# Minibinder mutations at the surface of bacterial acylphosphatase

Target, bacterial acylphosphatase: MTHSPDELTLTTERGVRMRIYGTVQGVAFRAATVEQARALGLTGWVRNRTDGSVEIEAYGPRAQIGELIRWAHQGPPAASVSRVDVSELGPGEMPPADFSVRDTF

Starting binder: MQEQADLEYEYERVKRIMEFFLRIFRRFAEAFDEKDRRFFREYEKRYRRLKAEYYYRKGGKYYRRYRKRRLA

Computed backbone of the complex, before any changes:
């Protein structure tokens, strides 16, 4: 039995999507997310949703993704986070090269 | 009796938020849209009002020094 290098790489990396609810728009949540994600070496994006939530997609090492998720339950100082929904992204997703803000959707 | 403690708590909270905004804006200004910039300006106004009230209530020594510098 041999393990391909791609399989080992995929088991150490993850992609997640988060939906963050509460008083989370108009409190610099997106800018704070960019700061956190870049400091953790993660790539992806953040945007506001028209339902008032914030949406994040993030890619990188499992430990750093975990740190971002934990941070998102707190958010920036002015935010009041009531719920964070997290879902896994499949290994077929190509991570972006940076972490950016996307237009409200 | 608790009015000064409540004011101090609120001042320190708003000060932390303002310090966060200044730091974040300095580094990630392109991640701010007009809604975020309006939010920042509103918090800045609130911070200035709370700061003035906090130091006014805290004591005459600080208030007197502040007034002296403006007159000199």
């Amino acid at each position: 039995m041999t393990h391909s290098p791609d399989e080992l790489t995929l088991t150490t990396e993850r992609g997640v999507r988060m939906r963050i609810y509460g008083t989370v728009q108009g409190v610099a949540f997106r800018a704070a997310t960019v700061e956190q994600a870049r400091a953790l070496g993660l790539t992806g994006w953040v945007r506001n949703r028209t339902d008032g939530s914030v949406e994040i997609e993030a890619y990188g090492p499992r430990a750093q993704i975990g740190e971002l998720i934990r941070w998102a339950h707190q958010g920036p100082p002015a935010a009041s986070v009531s719920r964070v929904d997290v879902s896994e992204l499949g290994p077929g997703e190509m991570p972006p090269a940076d972490f950016s803000v996307r237009d409200t959707f | 009796m608790q009015e000064q403690a409540d004011l101090e708590y609120e001042y320190e909270r708003v000060k932390r938020i303002m310090e966060f905004f200044l730091r974040i804006f300095r580094r990630f200004a392109e991640a701010f849209d007009e809604k975020d910039r309006r939010f920042f300006r509103e918090y800045e106004k609130r911070y200035r009002r709370l700061k003035a009230e906090y130091y006014y209530r805290k004591g005459g020594k600080y208030y007197r020094r502040y007034r002296k510098r403006r007159l000199a």

All structures and binding effects described here were computed rather than measured, and may be mistaken.

## Contacts around target Pro76, Pro77 and Gly26

Trial 1 was Phe20→Thr + Phe39→Lys. Phe20, in binder helix 1, had rested against target Ala32, Pro76 and Pro77, and Phe39, in helix 2, against target Gly26 and Val27. The variant was a poorer predicted binder than its parent, the starting design. It could not be placed reliably, perhaps because this parent depended on the nonpolar surface of the rings.

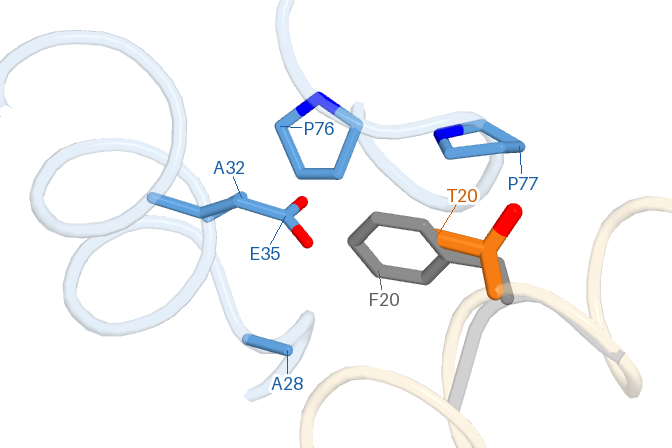
Phe20→Thr near target Ala32, Pro76 and Pro77, with the old side chain gray, the new one orange and target residues blue. Dashes in these pictures mark polar contacts in a single prediction; the text follows the consensus of the predictions, so the two can differ.

Trial 2 combined Phe20→Tyr + Phe32→Met + Asp36→Tyr + Phe39→Asn. Besides changing the same two rings, it replaced loop residue Phe32, which had touched target Ala28 and Ala31, and Asp36 of helix 2, salt-bridged to target Arg30. A poorer predicted binder resulted. Its placement was uncertain, and the loss of either packing or the charge pair could have contributed.

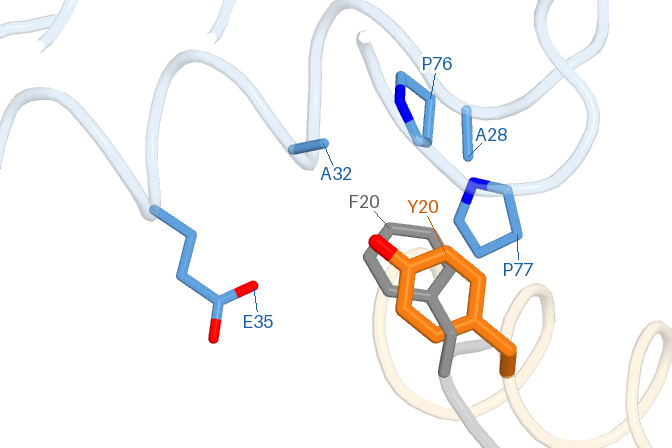
Phe20→Tyr beside target Ala32, Pro76 and Pro77.

Trial 3 introduced Ala31→Leu + Asp36→Gln + Phe39→Lys. The binder's loop residue Ala31 had touched the target's own Ala31, while Asp36 and Phe39 had met target Arg30 and Gly26–Val27, respectively. This was a poorer predicted binder, with no dependable docked structure. Neutral glutamine cannot form a salt bridge, which offered one possible explanation.

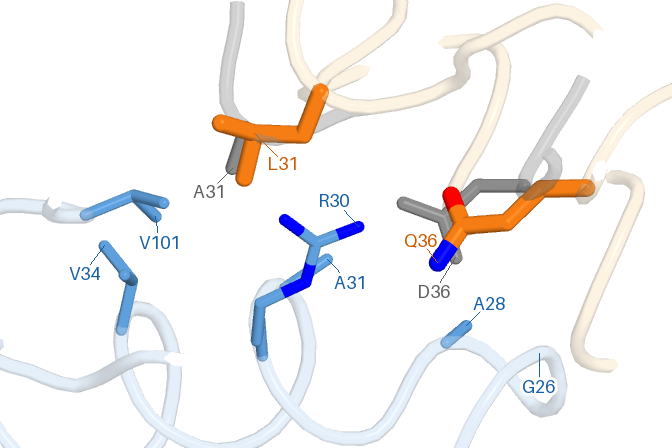
Ala31→Leu + Asp36→Gln near target Arg30, Ala31 and Val34.

Trial 4, Ile17→Leu + Phe20→Arg, altered the helix 1 residues lying against target Ala78 and the proline pair. The pair gave a poorer predicted binder. No trustworthy binding geometry emerged, but a charged arginine would plausibly suit the nonpolar prolines badly.

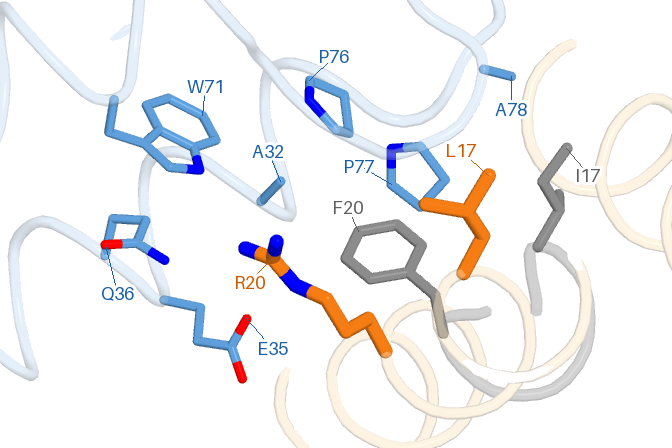
Ile17→Leu + Phe20→Arg near target Pro76, Pro77 and Ala78.

Trial 5 was Glu12→His + Phe20→Thr + Lys51→Asp + Gly60→Leu. Of these, only Phe20 had touched the target consistently. The variant was a poorer predicted binder. Without a reliable complex, lost proline packing could not be distinguished from effects on the binder's own helices.

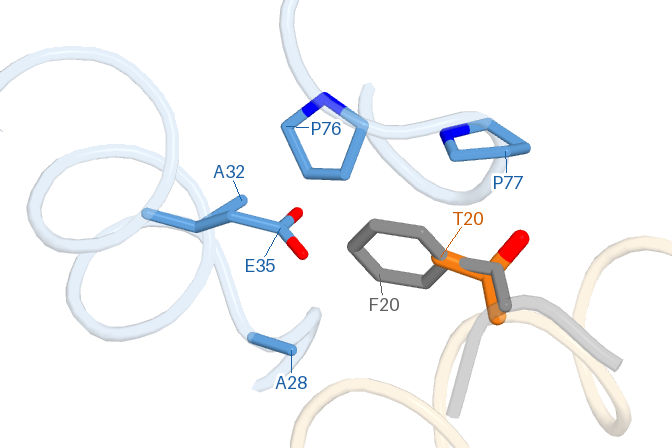
Phe20→Thr with target Ala32, Glu35, Pro76 and Pro77.

## The binder loop and its flanking helices

Trial 6 made two loop mutations, Phe28→Lys + Asp33→Trp. Phe28 had lain against target Val34 and Glu35, and Asp33 had paired with target Arg30. Together they produced a poorer predicted binder whose position was unresolved. Giving up both a hydrophobic contact and a salt bridge probably left the loop less well anchored.

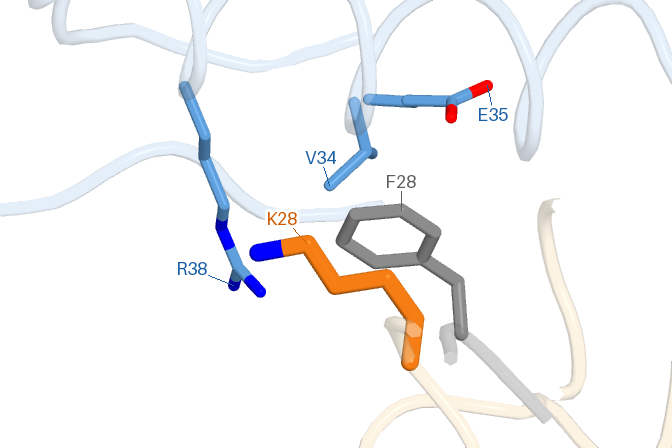
Phe28→Lys beside target Val34, Glu35 and Arg38.

Trial 7 was Glu3→Thr + Ala31→Leu. Glu3 had made no lasting target contact, and binder Ala31 had reached only target Ala31. The variant was a far better predicted binder and became the parent. Leu31 spanned target Ala31, Val34 and Val101, and Asp36 gained a hydrogen bond to the backbone of target Ala28, while Thr3 stayed out of the interface. Fuller coverage of this hydrophobic patch was the likely reason, although leucine was not tested alone and had not sufficed alongside the other mutations of trial 3.

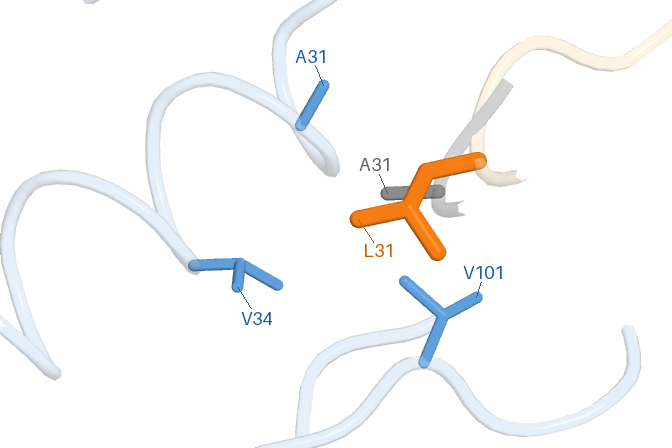
Ala31→Leu with target Ala31, Val34 and Val101.

Trial 8 combined Phe20→Thr + Arg27→Lys + Asp36→Gln. In the parent, Phe20 met the target prolines and Arg27 of helix 1 paired with target Glu35. Asp36 bridged to target Arg30 and hydrogen-bonded to the backbone of target Gly26 and Ala28. The outcome was a far poorer predicted binder that could not be docked with confidence. Loss of the acid at this polar junction was a plausible contributor.

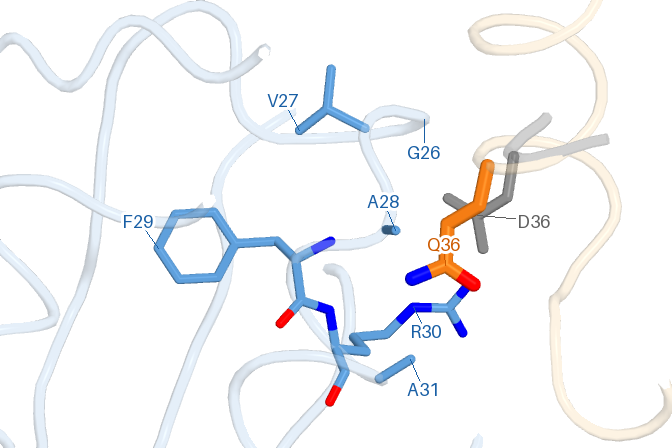
Asp36→Gln, overlaid on the parent's pose, near target Gly26, Ala28 and Arg30.

Trial 9 introduced Phe20→Gln + Arg23→Ile + Ile24→Val + Leu31→Ile. Along with the proline contact and the Leu31 patch, it altered the Arg23 salt bridge to target Glu35 and the Ile24 contact with target Ala31 and Glu35. This was a far poorer predicted binder, with no credible placement. Removing a charge while reshaping several packing residues may have spoiled the fit.

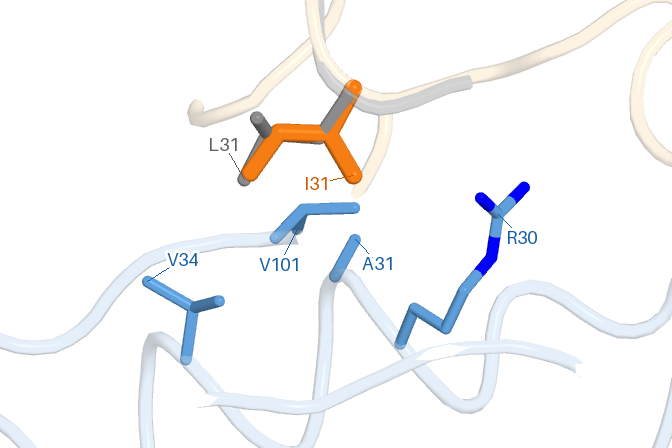
Leu31→Ile near target Ala31, Val34 and Val101.

## Contacts around target Arg30 and Glu35

Trial 10, Arg27→Lys + Asp33→Glu, changed residues salt-bridged to target Glu35 and Arg30, respectively. It yielded a poorer predicted binder. Both bridges survived, but Asp36 lost its hydrogen bond to the target Ala28 backbone, suggesting that side-chain length and shape mattered as well as charge.

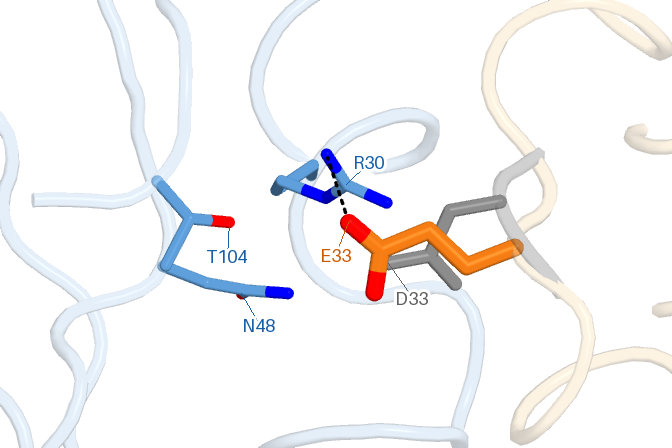
Asp33→Glu beside target Arg30, Asn48 and Thr104.

Trial 11 was Phe21→Pro + Arg23→Gln + Leu31→Asn. Phe21 of helix 1 had covered target Val27, Ala28 and Ala78, Arg23 had paired with target Glu35, and Leu31 had filled the patch at target Val34. The variant was a far poorer predicted binder, and its binding geometry was undetermined. Proline tends to break helices, asparagine suits a hydrophobic patch poorly and glutamine lacks a charge, so each could have contributed.

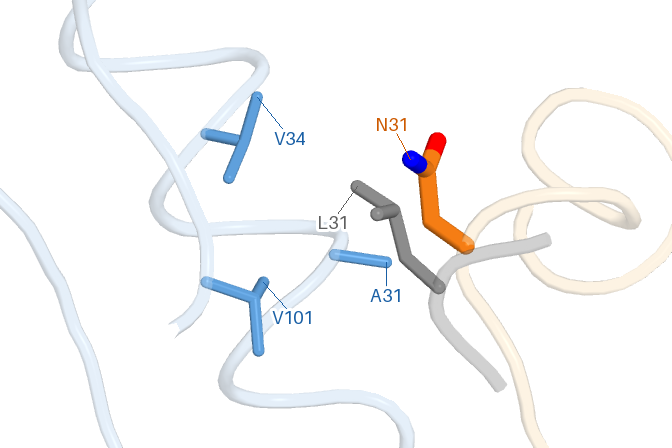
Leu31→Asn, overlaid on the parent's pose, near target Ala31, Val34 and Val101.

Trial 12, Arg23→Asn + Asp36→Glu, replaced one partner of target Glu35 and the acid that engaged target Arg30 and the nearby backbone. A poorer predicted binder followed. Asn23 only grazed Glu35, and Glu36 kept the salt bridge but neither backbone hydrogen bond. Binder Lys35 also lost its hydrogen bond to target Gln25. These polar losses apparently outweighed a new contact between Ile24 and target Ala32.

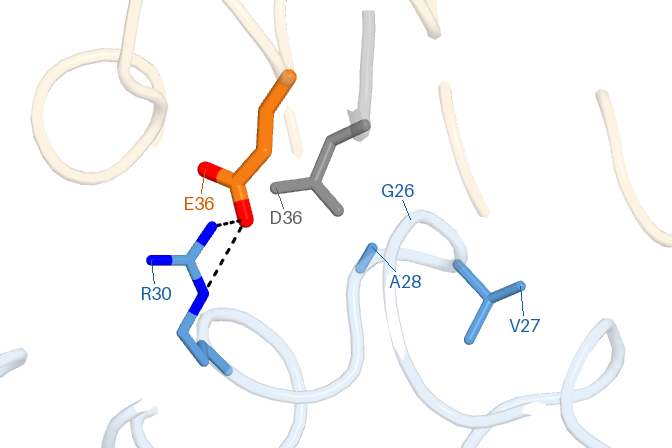
Asp36→Glu with target Gly26, Val27, Ala28 and Arg30.

Trial 13 combined Ile17→Val + Ile24→Leu + Lys35→Arg + Asp36→Glu. Ile17 had touched target Pro77 and Ala78, and Ile24 target Ala31 and Glu35. Lys35 and Asp36 had held the target's Gln25–Arg30 stretch. The combination was a better predicted binder and became the parent. Val17 kept only Pro77, but Leu24 added target Ala32, and Arg35 lay against target Gln25 and Gly26 while preserving the Gln25 hydrogen bond. Glu36 now made both the Arg30 bridge and the Ala28 backbone bond. Broader packing may explain the gain, and the contrast with trial 12 suggested that glutamate's fit depended on the accompanying residues.

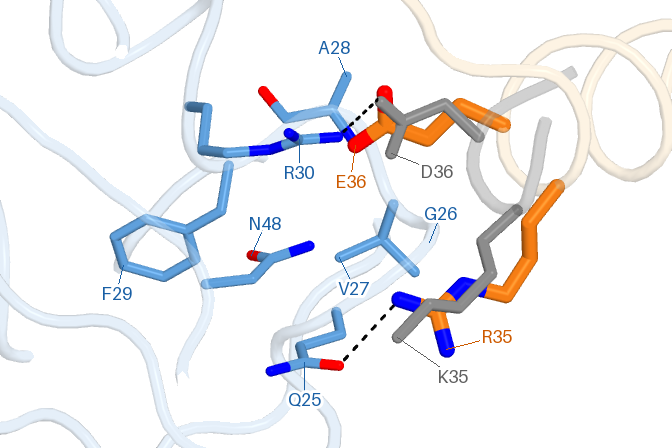
Lys35→Arg + Asp36→Glu near target Gln25, Gly26, Ala28 and Arg30.

## Contacts around target Val27, Pro77 and Ala78

Trial 14 was Val17→Met + Phe39→Gln. Val17 had touched target Pro77, and Phe39 target Val27 and Ala78. The variant was a poorer predicted binder. Met17 moved to Ala78 and Gln39 reached only target Gly26, while Phe28 lost target Val34 and Glu36 lost its packing against target Ala28. The spread of these losses suggested a shift in how the binder sat.

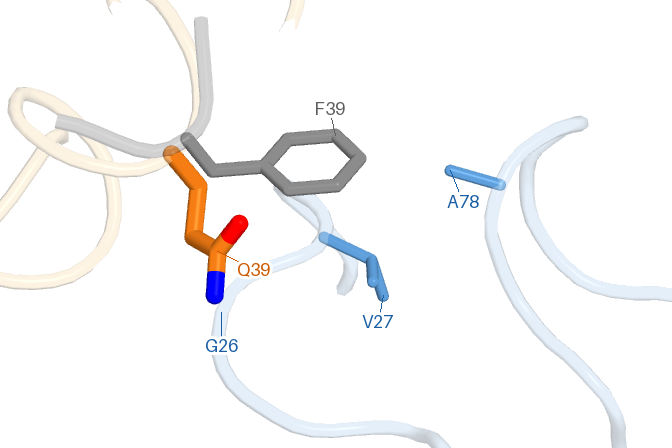
Phe39→Gln near target Gly26, Val27 and Ala78.

Trial 15 introduced Tyr9→Arg + Phe20→Thr + Phe39→Lys. Tyr9 had no persistent target contact, Phe20 lay against target Pro76 and Pro77, and Phe39 against target Val27 and Ala78. This was a better predicted binder and became the parent. Arg9 made no steady contact, Thr20 kept Pro77 and Lys39 kept Val27. Val17, Phe28 and Glu36 gained target Ala78, Ala31 and Val27, respectively, although Arg35 lost its packing. Removing the rings may have let the binder settle differently. The same two replacements had fared worse in trial 1, so the result probably depended on the intervening mutations or on Arg9.

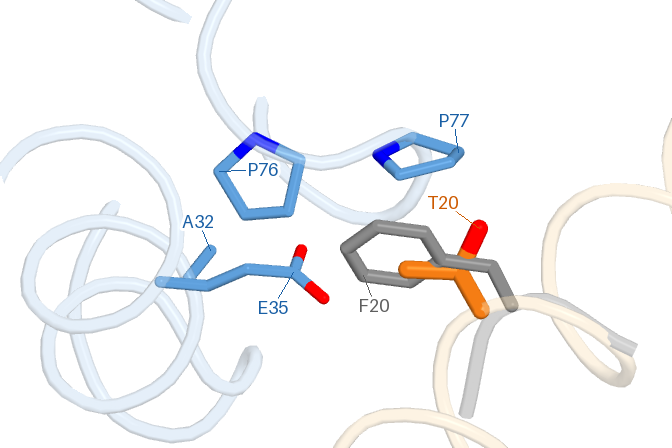
Phe20→Thr with target Ala32, Glu35, Pro76 and Pro77.

Trial 16 was Arg16→Leu + Val17→Leu + Phe21→Gln + Phe28→Asn. Arg16 had brushed target Pro77, and Val17 had met target Pro77 and Ala78. Phe21 had covered target Val27, Ala28 and Ala78, and Phe28 target Ala31, Val34 and Glu35. The result was a far poorer predicted binder. Leu16 made no steady contact, Leu17 kept only Pro77 and Gln21 only Ala78. Asn28 touched target Ala31 and hydrogen-bonded to Glu35 but lost Val34, and Glu36 lost its packing against Val27 and Ala28. Tyr43 newly reached Ala78, which probably could not offset so much lost hydrophobic contact.

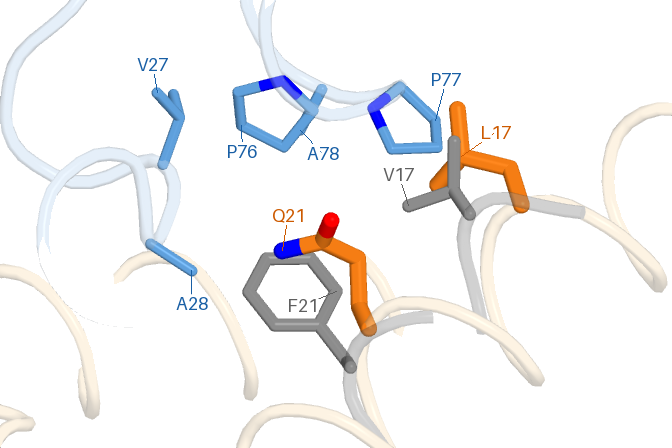
Val17→Leu + Phe21→Gln near target Val27, Ala28, Pro77 and Ala78.

## The interface as a whole

The best design came from trial 15 and carried the mutations of trials 7, 13 and 15. It was a far better predicted binder than the start, with a confidently modelled interface.

Final binder: MQTQADLEREYERVKRVMETFLRLFRRFAELFDERERRKFREYEKRYRRLKAEYYYRKGGKYYRRYRKRRLA

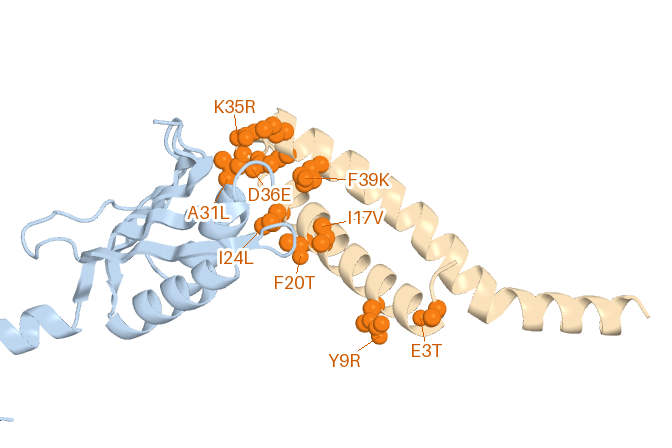
The final complex, with the target pale blue, the binder pale orange and side chains that differ from the start as orange spheres.

The predictions favored a hydrophobic center: Leu31 against target Ala31, Val34 and Val101, Phe21 over target Val27, Ala28 and Ala78, and Leu24, Phe28 and Phe32 covering the target's Ala28–Glu35 stretch. Around it they favored complementary charges, with Arg23 and Arg27 facing target Glu35, and Asp33 and Glu36 facing target Arg30. Glu36 also hydrogen-bonded to the target Ala28 backbone, and Arg35 to target Gln25. Compact Val17 and Thr20 sufficed at target Pro77, and Lys39 at target Val27, though only in the later sequence context.

Although every mutation was tested in combination, the predictions argued against polar residues at binder positions 21, 28 and 31, proline in helix 1, and loss of charge at 23, 33 or 36. Even charge-preserving swaps were disfavored when backbone hydrogen bonds to the target were lost with them.